User: The target is a bacterial DUF2493 domain-containing protein: MQNKIVQITKINPEESKAIEEMMKYLIKSSNRNAYKVIVAGGRDFDDYEYMSAKLNELFWLSDIFDEYPIKIISGMAKGADTLAIRYADEYELTKILFPANWKSHPRMAGILRNEDMLSIATHLVAFWDGMSHGTKHMIEIAREKRIPVWVFQYKKTNKYNCIK

The starting design is a 77-residue minibinder: MTKKEVISIQKALIVLELLPEEKYKRVKEEKKKAKTPKEYLDSIAEILKEEVEEREKKGDKSLEYLILKNFLEELEE

Backbone model:
């Protein structure tokens, strides 16, 4: 008596296309509810491997972000904002980008941009040296809005500057 | 954690909703226990294999079956 082992070793091109189209539909359906995560921090922050490790641990190994897709919000500034874009590109995450309008608001564009980001964000992840006023301000607004905040410190030797 | 592992975990979020409720709940329990991405993805592959085999025994040729099987194959390389 022959036991038939069904080997479906290859999905044909028509099946592959159908899988792809259904996956696009399922992704769109799940994206109605998303974690919209600001990833921000110092303009001098350049440690992509540190950022990547902390985000991977937080996003994919914890149970905090395990119900909805993650979208990365970035203000497009130098440093942490730029590395967050690199992270989103590497891991194929949807990006929500907020460029500052320096032409219209030469002094205020960064602050206005950060307020716009915080108006839609569900979470904030900050890479902070304990000293940057821009990053500190974003953390403070997020906490006032009761947006969950994670702060990952770099340049650990400046502990007295963190109080300011 | 590798890029492939992260992509697989992201894809699992979508694909695993196609599982029967009891297998979906098992995946959630296994995530709480897992200490590494590999442990989690291995548990997903095991549960997917059970479901794919059950559907094959029933002669299931549906698009859901194909999605589950394709993802299992991606996890097993």
């Amino acid at each position: 008596m022959q036991n038939k082992i069904v080997q479906i070793t290859k999905i044909n091109p028509e099946e592959s296309k159908a899988i792809e189209e259904m996956m696009k539909y399922l992704i769109k359906s799940s994206n109605r509810n998303a974690y919209k995560v600001i990833v921000a921090g110092g303009r001098d922050f350049d440690d992509y491997e540190y950022m990547s490790a902390k985000l991977n641990e937080l996003f994919w190994l914890s149970d905090i972000f395990d119900e909805y897709p993650i979208k990365i919000i970035s203000g497009m500034a130098k440093g942490a904002d730029t590395l967050a874009i690199r992270y989103a590109d590497e891991y194929e995450l949807t990006k929500i980008l907020f460029p500052a309008n320096w032409k219209s608001h030469p002094r205020m564009a960064g602050i206005l941009r950060n307020e716009d980001m915080l108006s839609i964000a569900t979470h904030l992840v900050a890479f902070w040296d304990g000293m940057s006023h821009g990053t500190k301000h974003m953390i403070e607004i997020a906490r006032e809005k009761r947006i969950p905040v994670w702060v990952f410190q770099y340049k650990k030797t400046n502990k007295y500057n963190c109080i300011k | 954690m590798t890029k492939k592992e992260v992509i697989s975990i992201q894809k699992a979020l979508i694909v695993l909703e196609l599982l029967p409720e009891e297998k979906y709940k098992r995946v959630k329990e296994e995530k709480k226990k897992a200490k590494t991405p590999k442990e989690y993805l291995d548990s997903i592959a095991e549960i997917l294999k059970e479901e794919v085999e059950e559907r094959e025994k029933k002669g299931d040729k549906s698009l859901e079956y194909l999605i589950l099987k394709n993802f299992l194959e991606e996890l097993e390389e």

How does it sit on the target?

Reply: Every structure and binding outcome here is computed, not measured. The binder's first helix runs across target Trp60, Tyr91 and the loop from Asp66 to Pro69, and reaches target Met23, Leu26 and Ile27. Its fourth helix lies against target Ile19, Met22 and their neighbours.

User: Binder Ile14 in the first helix touches target Met23, Leu26 and Ile27, and Leu66 in the fourth touches target Glu15 and Ile19. Is binding better after Ile14Lys/Leu66Arg, or not?

Reply: It's predicted to be worse, so the starting design remains the parent sequence. No reliable bound arrangement emerges. Both changes put charge against largely hydrophobic surface, which is probably costly.

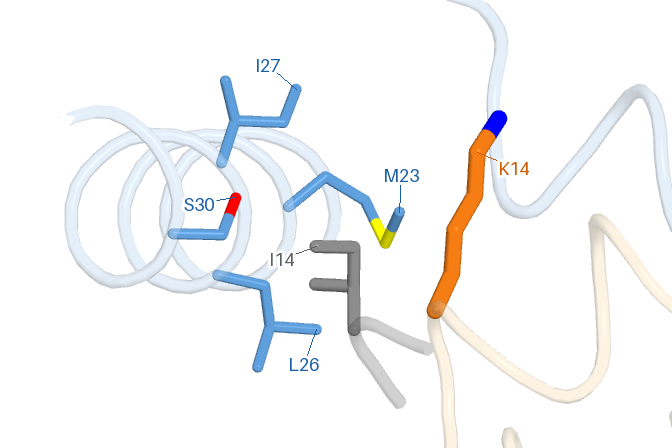
Ile14Lys, with the old side chain gray, the new one orange, and target Met23, Leu26, Ile27 and Ser30 blue. Here and below, any dashes link polar atoms that lie close in one sampled model; only those that persist from model to model count as bonds in the text.

User: Binder Gln10, in the first helix, lies against target Trp60 and Leu93 and hydrogen-bonds to the backbone of target Tyr91. Does Gln10Arg make a better or a worse binder?

Reply: A worse binder, by prediction, with no trustworthy placement on the target. Arginine may be too long and too charged for this spot.

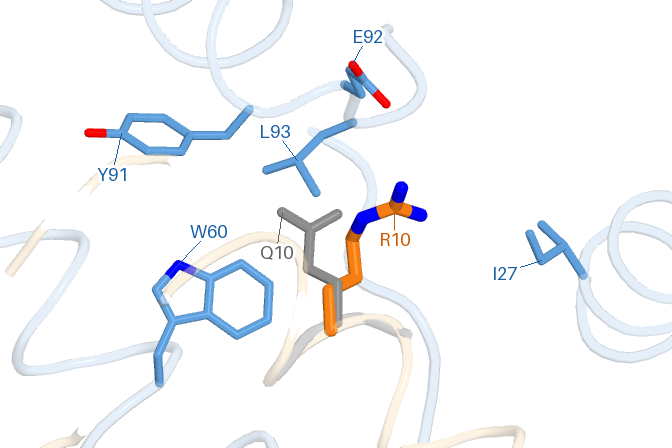
Gln10Arg beside target Trp60, Tyr91 and Leu93.

User: In the first helix, binder Lys3 touches target Tyr91 and bonds to the backbone of target Glu90, while Leu18 has no stable contact. How would Lys3Trp/Leu18Lys change engagement?

Reply: It weakens predicted engagement. The binder's position becomes uncertain, so no new contacts explain the result, though tryptophan may suit this acidic edge less than lysine does.

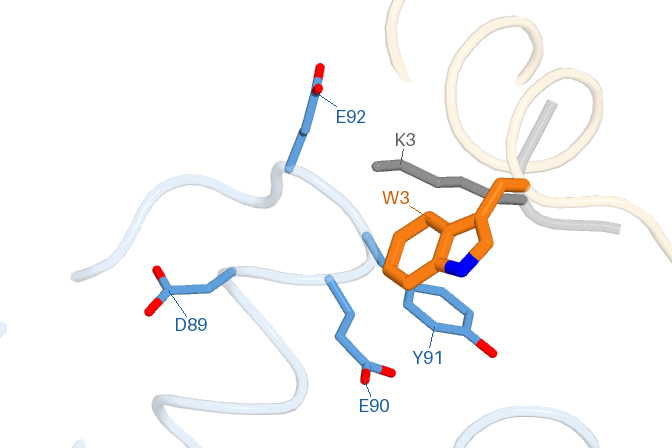
Lys3Trp near target Glu90, Tyr91 and Glu92.

User: Binder Lys31 in the second helix grazes target Trp60, Ser62 and Asp66, and Glu73 in the fourth grazes target Ile11. Would you expect Lys31Met/Glu73Lys to help?

Reply: No, predicted engagement seems about the same, and the parent sequence stays. Met31 rests on target Asp66, and Lys73 finds no lasting partner. The binder shifts, gaining backbone hydrogen bonds but losing some packing around target Trp60, which may cancel out.

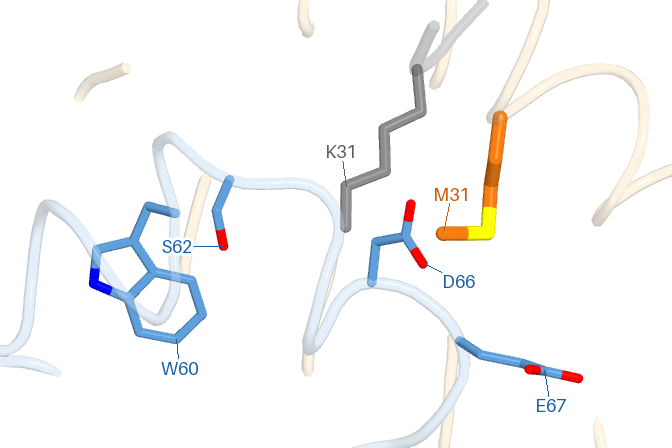
Lys31Met with target Trp60, Ser62 and Asp66.

User: Binder Lys3 meets target Glu90 and Tyr91, and Leu63 in the fourth helix covers target Ala18, Ile19 and Met22. Is binding better after Lys3Arg/Leu63Phe, or not?

Reply: Not better; it's essentially unchanged in the prediction, and neither change is kept. Arg3 adds a salt bridge to target Glu92, while Phe63 loses target Ile19, perhaps an even trade.

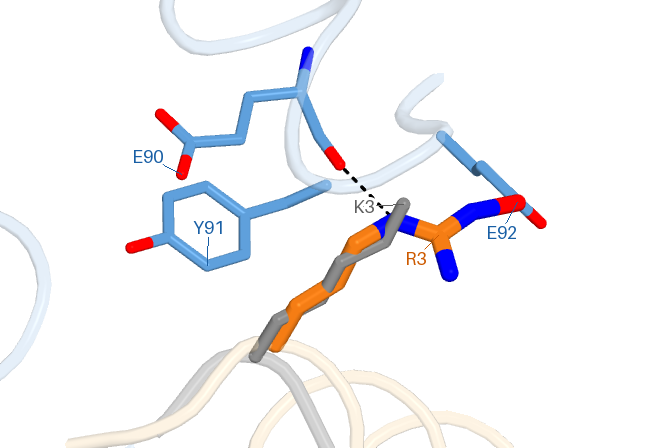
Lys3Arg beside target Glu90, Tyr91 and Glu92.

User: Take that same binder leucine, on target Ala18, Ile19 and Met22. Does Leu63Pro alone make a better or a worse binder?

Reply: A far better binder, as modelled, and this becomes the parent sequence. Pro63 touches target Ala18 and Ile19, and the binder shifts. Its Gln10 now bonds to the backbone of target Ile70, its Lys3 forms a salt bridge with target Glu90, and its Ile14 reaches target Pro69, although its Met1 and Ile9 lose contacts. Proline is compact and tolerated near the start of a helix, so it may let the whole binder settle differently.

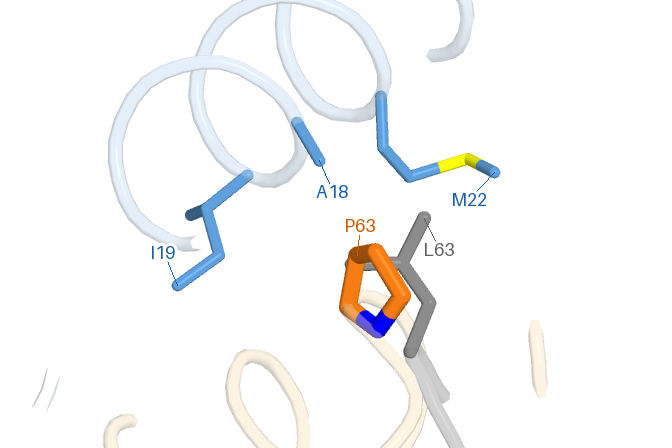
Leu63Pro against target Ala18, Ile19 and Met22.

User: Binder Leu13, in the first helix, now sits on target Tyr68 and Pro69. Binder Lys31 meets target Asp66 through packing, a salt bridge and a backbone hydrogen bond. How would Leu13Trp/Lys31Arg change engagement?

Reply: It greatly weakens predicted engagement, leaving no dependable bound structure. Both changes enlarge side chains facing the same target loop, so crowding is plausible.

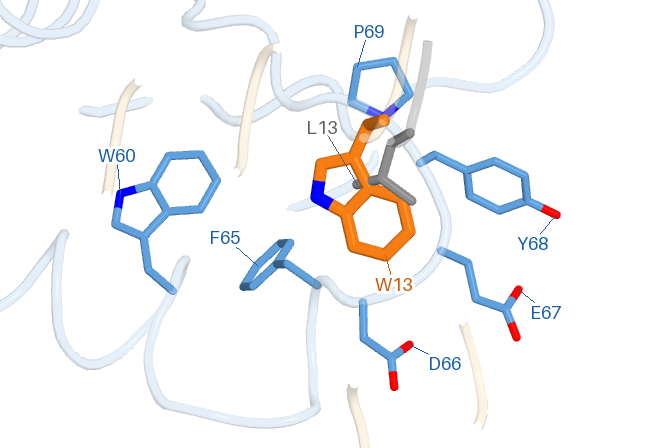
Leu13Trp with target Trp60 and Phe65 through Pro69.

User: Would you expect Lys31Arg/Glu56Gln to help? Binder Lys31 holds target Asp66, and Glu56 in the third helix has no regular partner.

Reply: No, it's expected to hinder engagement. Arg31 keeps the packing and salt bridge but loses the backbone bond, and binder Pro63 leaves target Ile19. The missing hydrogen bond is a possible cause.

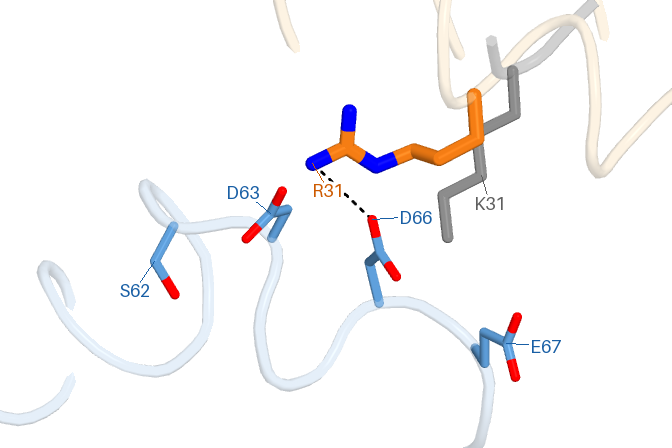
Lys31Arg near target Asp63, Asp66 and Glu67.

User: Binder Ile67, in the fourth helix, contacts target Ile19, Met22 and Met23, and binder Glu56 is still free. Is binding better after Glu56Gln/Ile67Val, or not?

Reply: Better, yes, in the prediction, and both changes enter the parent sequence. Val67 keeps the same partners, and Gln56 has no consistent one. Binder Pro63 trades target Ile19 for Met22, while binder Leu66 and Asn70 gain target Glu15 and Ile19, respectively. The smaller valine may let the helix sit closer, though its effect isn't isolated.

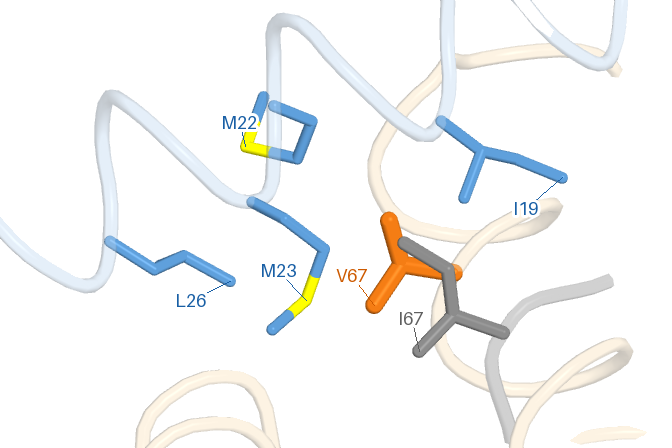
Ile67Val among target Ile19, Met22 and Met23.

User: Binder Leu18 now touches target Leu26, while binder Glu73 has no stable contact. Does Leu18Val/Glu73Leu make a better or a worse binder?

Reply: A better binder, by prediction, and both are carried forward. Val18 stays on target Leu26, and Leu73 reaches target Ile11. Binder Val52 gains target Ile8, binder Gln56 bonds to the backbone of target Gln7, and binder Gln10 adds packing against target Ile70, though binder Pro63 loses target Ala18. The pair probably helps by extending the interface along the target's N-terminal loop.

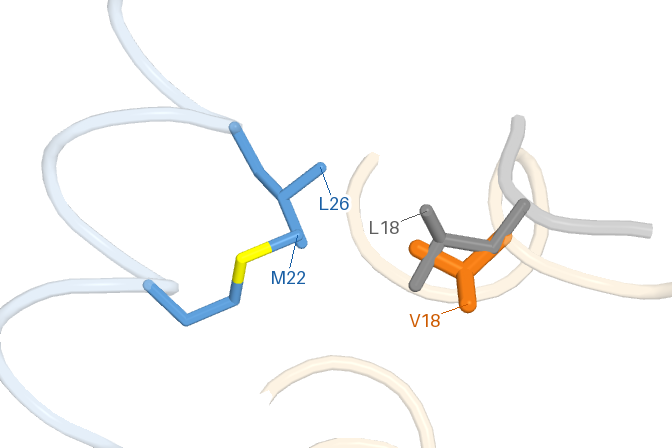
Leu18Val beside target Met22 and Leu26.

User: In the first helix, binder Leu13 lies along target Glu67, Tyr68 and Pro69, and Val15 touches target Met23. How would Leu13Trp/Val15Ile change engagement?

Reply: It sharply weakens modelled engagement. Ile15 keeps target Met23, but Trp13 exchanges target Pro69 for Asp66. Binder Lys31 and Gln56 lose bonds to the backbones of target Asp66 and Thr9. The bulky ring may disturb the fit, although the isoleucine could contribute.

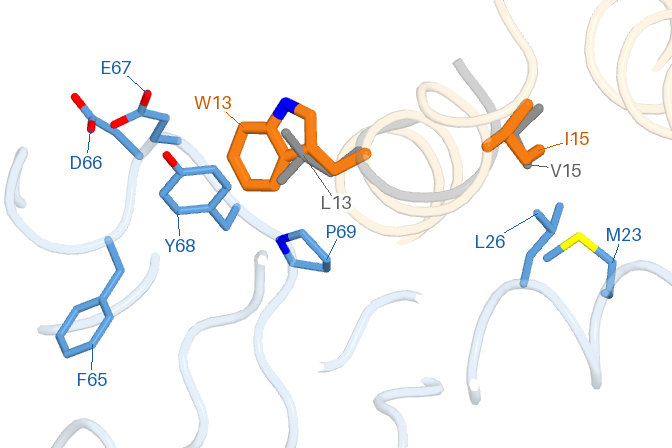
Leu13Trp/Val15Ile with target Met23, Leu26 and Phe65 through Pro69.

User: With binder Leu13 on that loop and Lys31 bonded to the backbone of target Asp66, would you expect Leu13Trp/Lys31Arg to help the current parent sequence?

Reply: No, it's predicted to hinder engagement. Trp13 keeps leucine's partners, and binder Asn70 gains target Ile11, but Arg31 only leans on target Asp66. Losing the backbone bond may again matter.

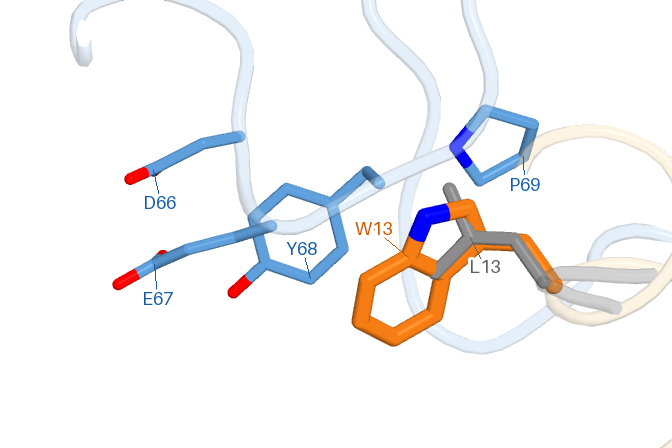
Leu13Trp against target Asp66 through Pro69.

User: Binder Gln10 touches target Trp60, Ile70 and Leu93 and bonds to that isoleucine's backbone, while binder Leu13 covers target Glu67 through Pro69. Is binding better after Gln10Asn/Leu13Trp, or not?

Reply: It's computed to be far worse. Trp13 spreads onto target Trp60, Phe65, Asp66 and Ile70, but Asn10 loses target Ile70 altogether, and binder Lys31 loses its backbone bond. The extra packing apparently cannot replace those hydrogen bonds.

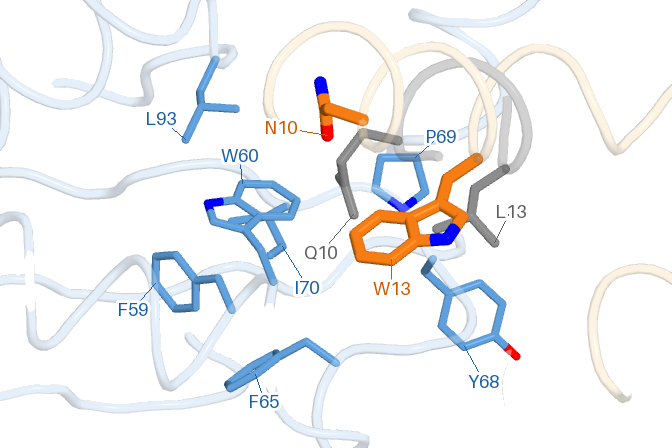
Gln10Asn/Leu13Trp among target Trp60, Phe65, Tyr68, Ile70 and Leu93.

User: Starting from the same contacts with target Trp60, Ile70 and Leu93, does Gln10Asn alone make a better or a worse binder?

Reply: A worse binder, as predicted. Asn10 still bonds to target Ile70 but no longer packs against it, and binder Lys31 loses its bond to target Asp66. Since arginine also fares worse in the starting design, glutamine seems to offer a suitable reach without a charge.

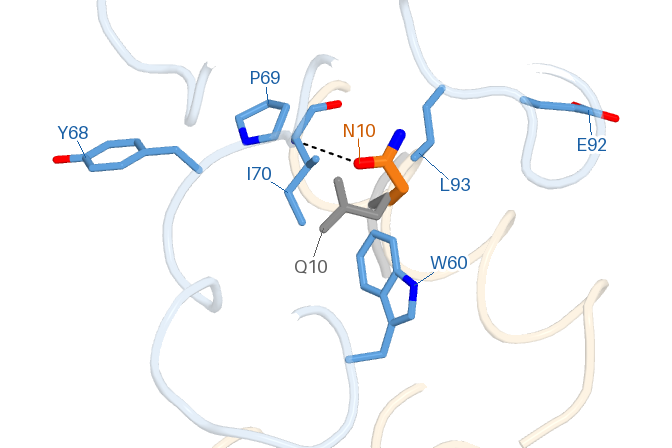
Gln10Asn beside target Trp60, Ile70 and Leu93.

User: Binder Lys31 bonds to the backbone of target Asp66. How would Lys31Arg by itself change engagement?

Reply: It weakens predicted engagement. Arg31 makes packing contact and a salt bridge with that aspartate, and binder Lys28 gains a bond to the backbone of target Glu67, but the original hydrogen bond disappears. Lysine's small tip probably fits the backbone site better than arginine's broad, flat group.

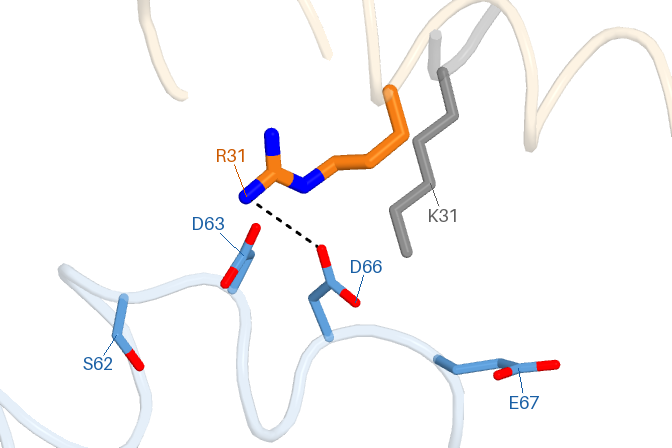
Lys31Arg with target Ser62, Asp63, Asp66 and Glu67.

User: Binder Gln10 sits among target Trp60, Ile70 and Leu93, while Leu16 on the same helix has no steady partner. Would you expect Gln10Asn/Leu16Ala to help?

Reply: No, it's expected to hinder engagement severely. Asn10 keeps its backbone bond and target Leu93 but loses packing on target Trp60 and Ile70, and binder Lys31 loses its bond. Ala16 brushes target Arg32, which binder Glu17 now engages. The drop exceeds that for Gln10Asn alone, so Leu16 may support the binder's own fold.

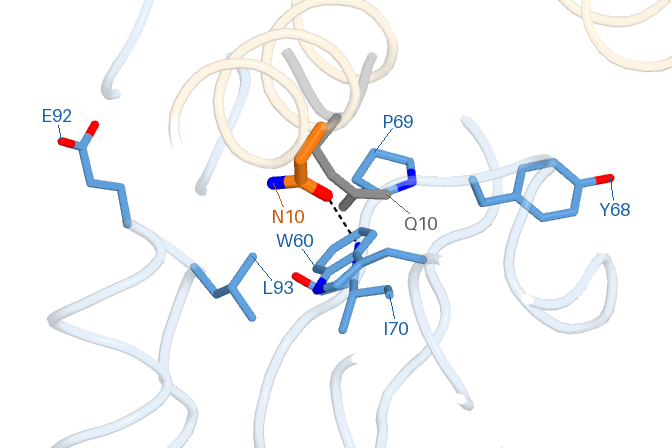
Gln10Asn near target Trp60, Ile70 and Leu93.

User: Binder Ile7, in the first helix, touches target Tyr91 and Glu92, and binder Pro63 touches target Met22. Is binding better after Ile7Val/Pro63Ile, or not?

Reply: It's worse in the prediction. Val7 loses target Tyr91. Ile63 covers target Ala18, Ile19 and Met22, but binder Val67 loses target Ile19 and Met23, and binder Lys31 loses its bond. A larger residue at 63 may prop the helix away, though either change could be responsible.

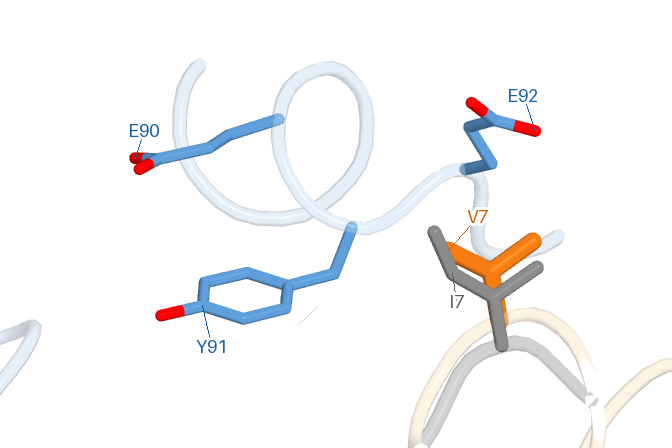
Ile7Val beside target Glu90, Tyr91 and Glu92.

User: Binder Lys31 holds the backbone of target Asp66, while Lys35, in a binder loop, has no persistent contact. Does Lys31Arg/Lys35Glu make a better or a worse binder?

Reply: A worse binder, as modelled. Glu35 stays unengaged, and Arg31 again swaps the backbone bond for packing and a salt bridge. The arginine alone could account for this.

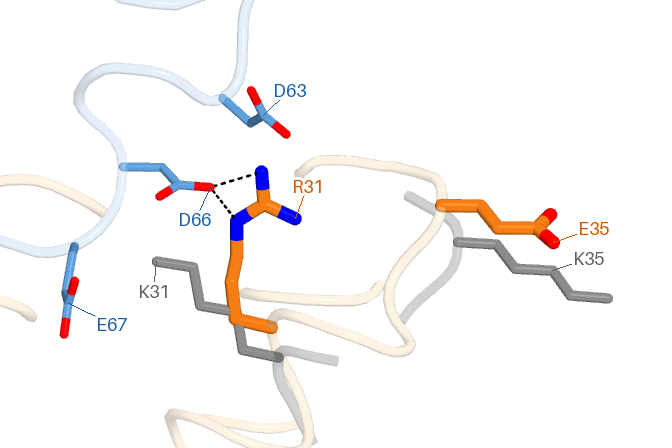
Lys31Arg/Lys35Glu with target Asp63, Asp66 and Glu67.

User: Which design is best overall?

Reply: The one carrying Leu18Val/Glu56Gln/Leu63Pro/Ile67Val/Glu73Leu, which has a confidently modelled interface and is predicted to bind far better than the start: MTKKEVISIQKALIVLEVLPEEKYKRVKEEKKKAKTPKEYLDSIAEILKEEVEERQKKGDKSPEYLVLKNFLLELEE

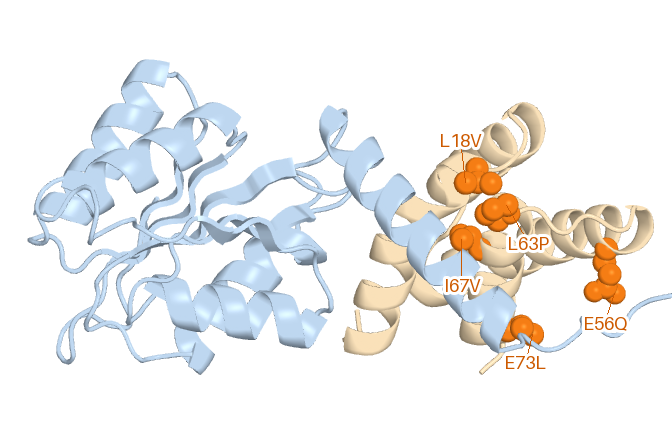
The whole final complex, with the target pale blue, the binder pale orange and the side chains that differ from the start as orange spheres.

User: What does this target want from a binder?

Reply: The predictions favor compact hydrophobic side chains against the target helix from Ile19 to Ile27, supplied by binder Ile14, Val15, Val18, Pro63, Leu66 and Val67. Proline at 63 is the only gain traced to a single change. They also favor covering the target's N-terminal loop, where binder Val52 and Leu73 provide packing and binder Gln56 and Lys69 provide hydrogen bonds.

Elsewhere they favor precise polar contacts: glutamine at binder position 10 for the backbone of target Ile70, lysine at 31 for the backbone of target Asp66, and a positive residue at 3 beside target Glu90. Binder Ile7 and Leu13 add medium-sized hydrophobic contacts around these.

The predictions argue against asparagine or arginine at binder position 10 and arginine at 31. From paired changes only, they also discourage tryptophan at 3 or 13, charges at 14 and 66, and alanine at 16. Extra contacts tend not to improve predicted binding when they cost those backbone hydrogen bonds.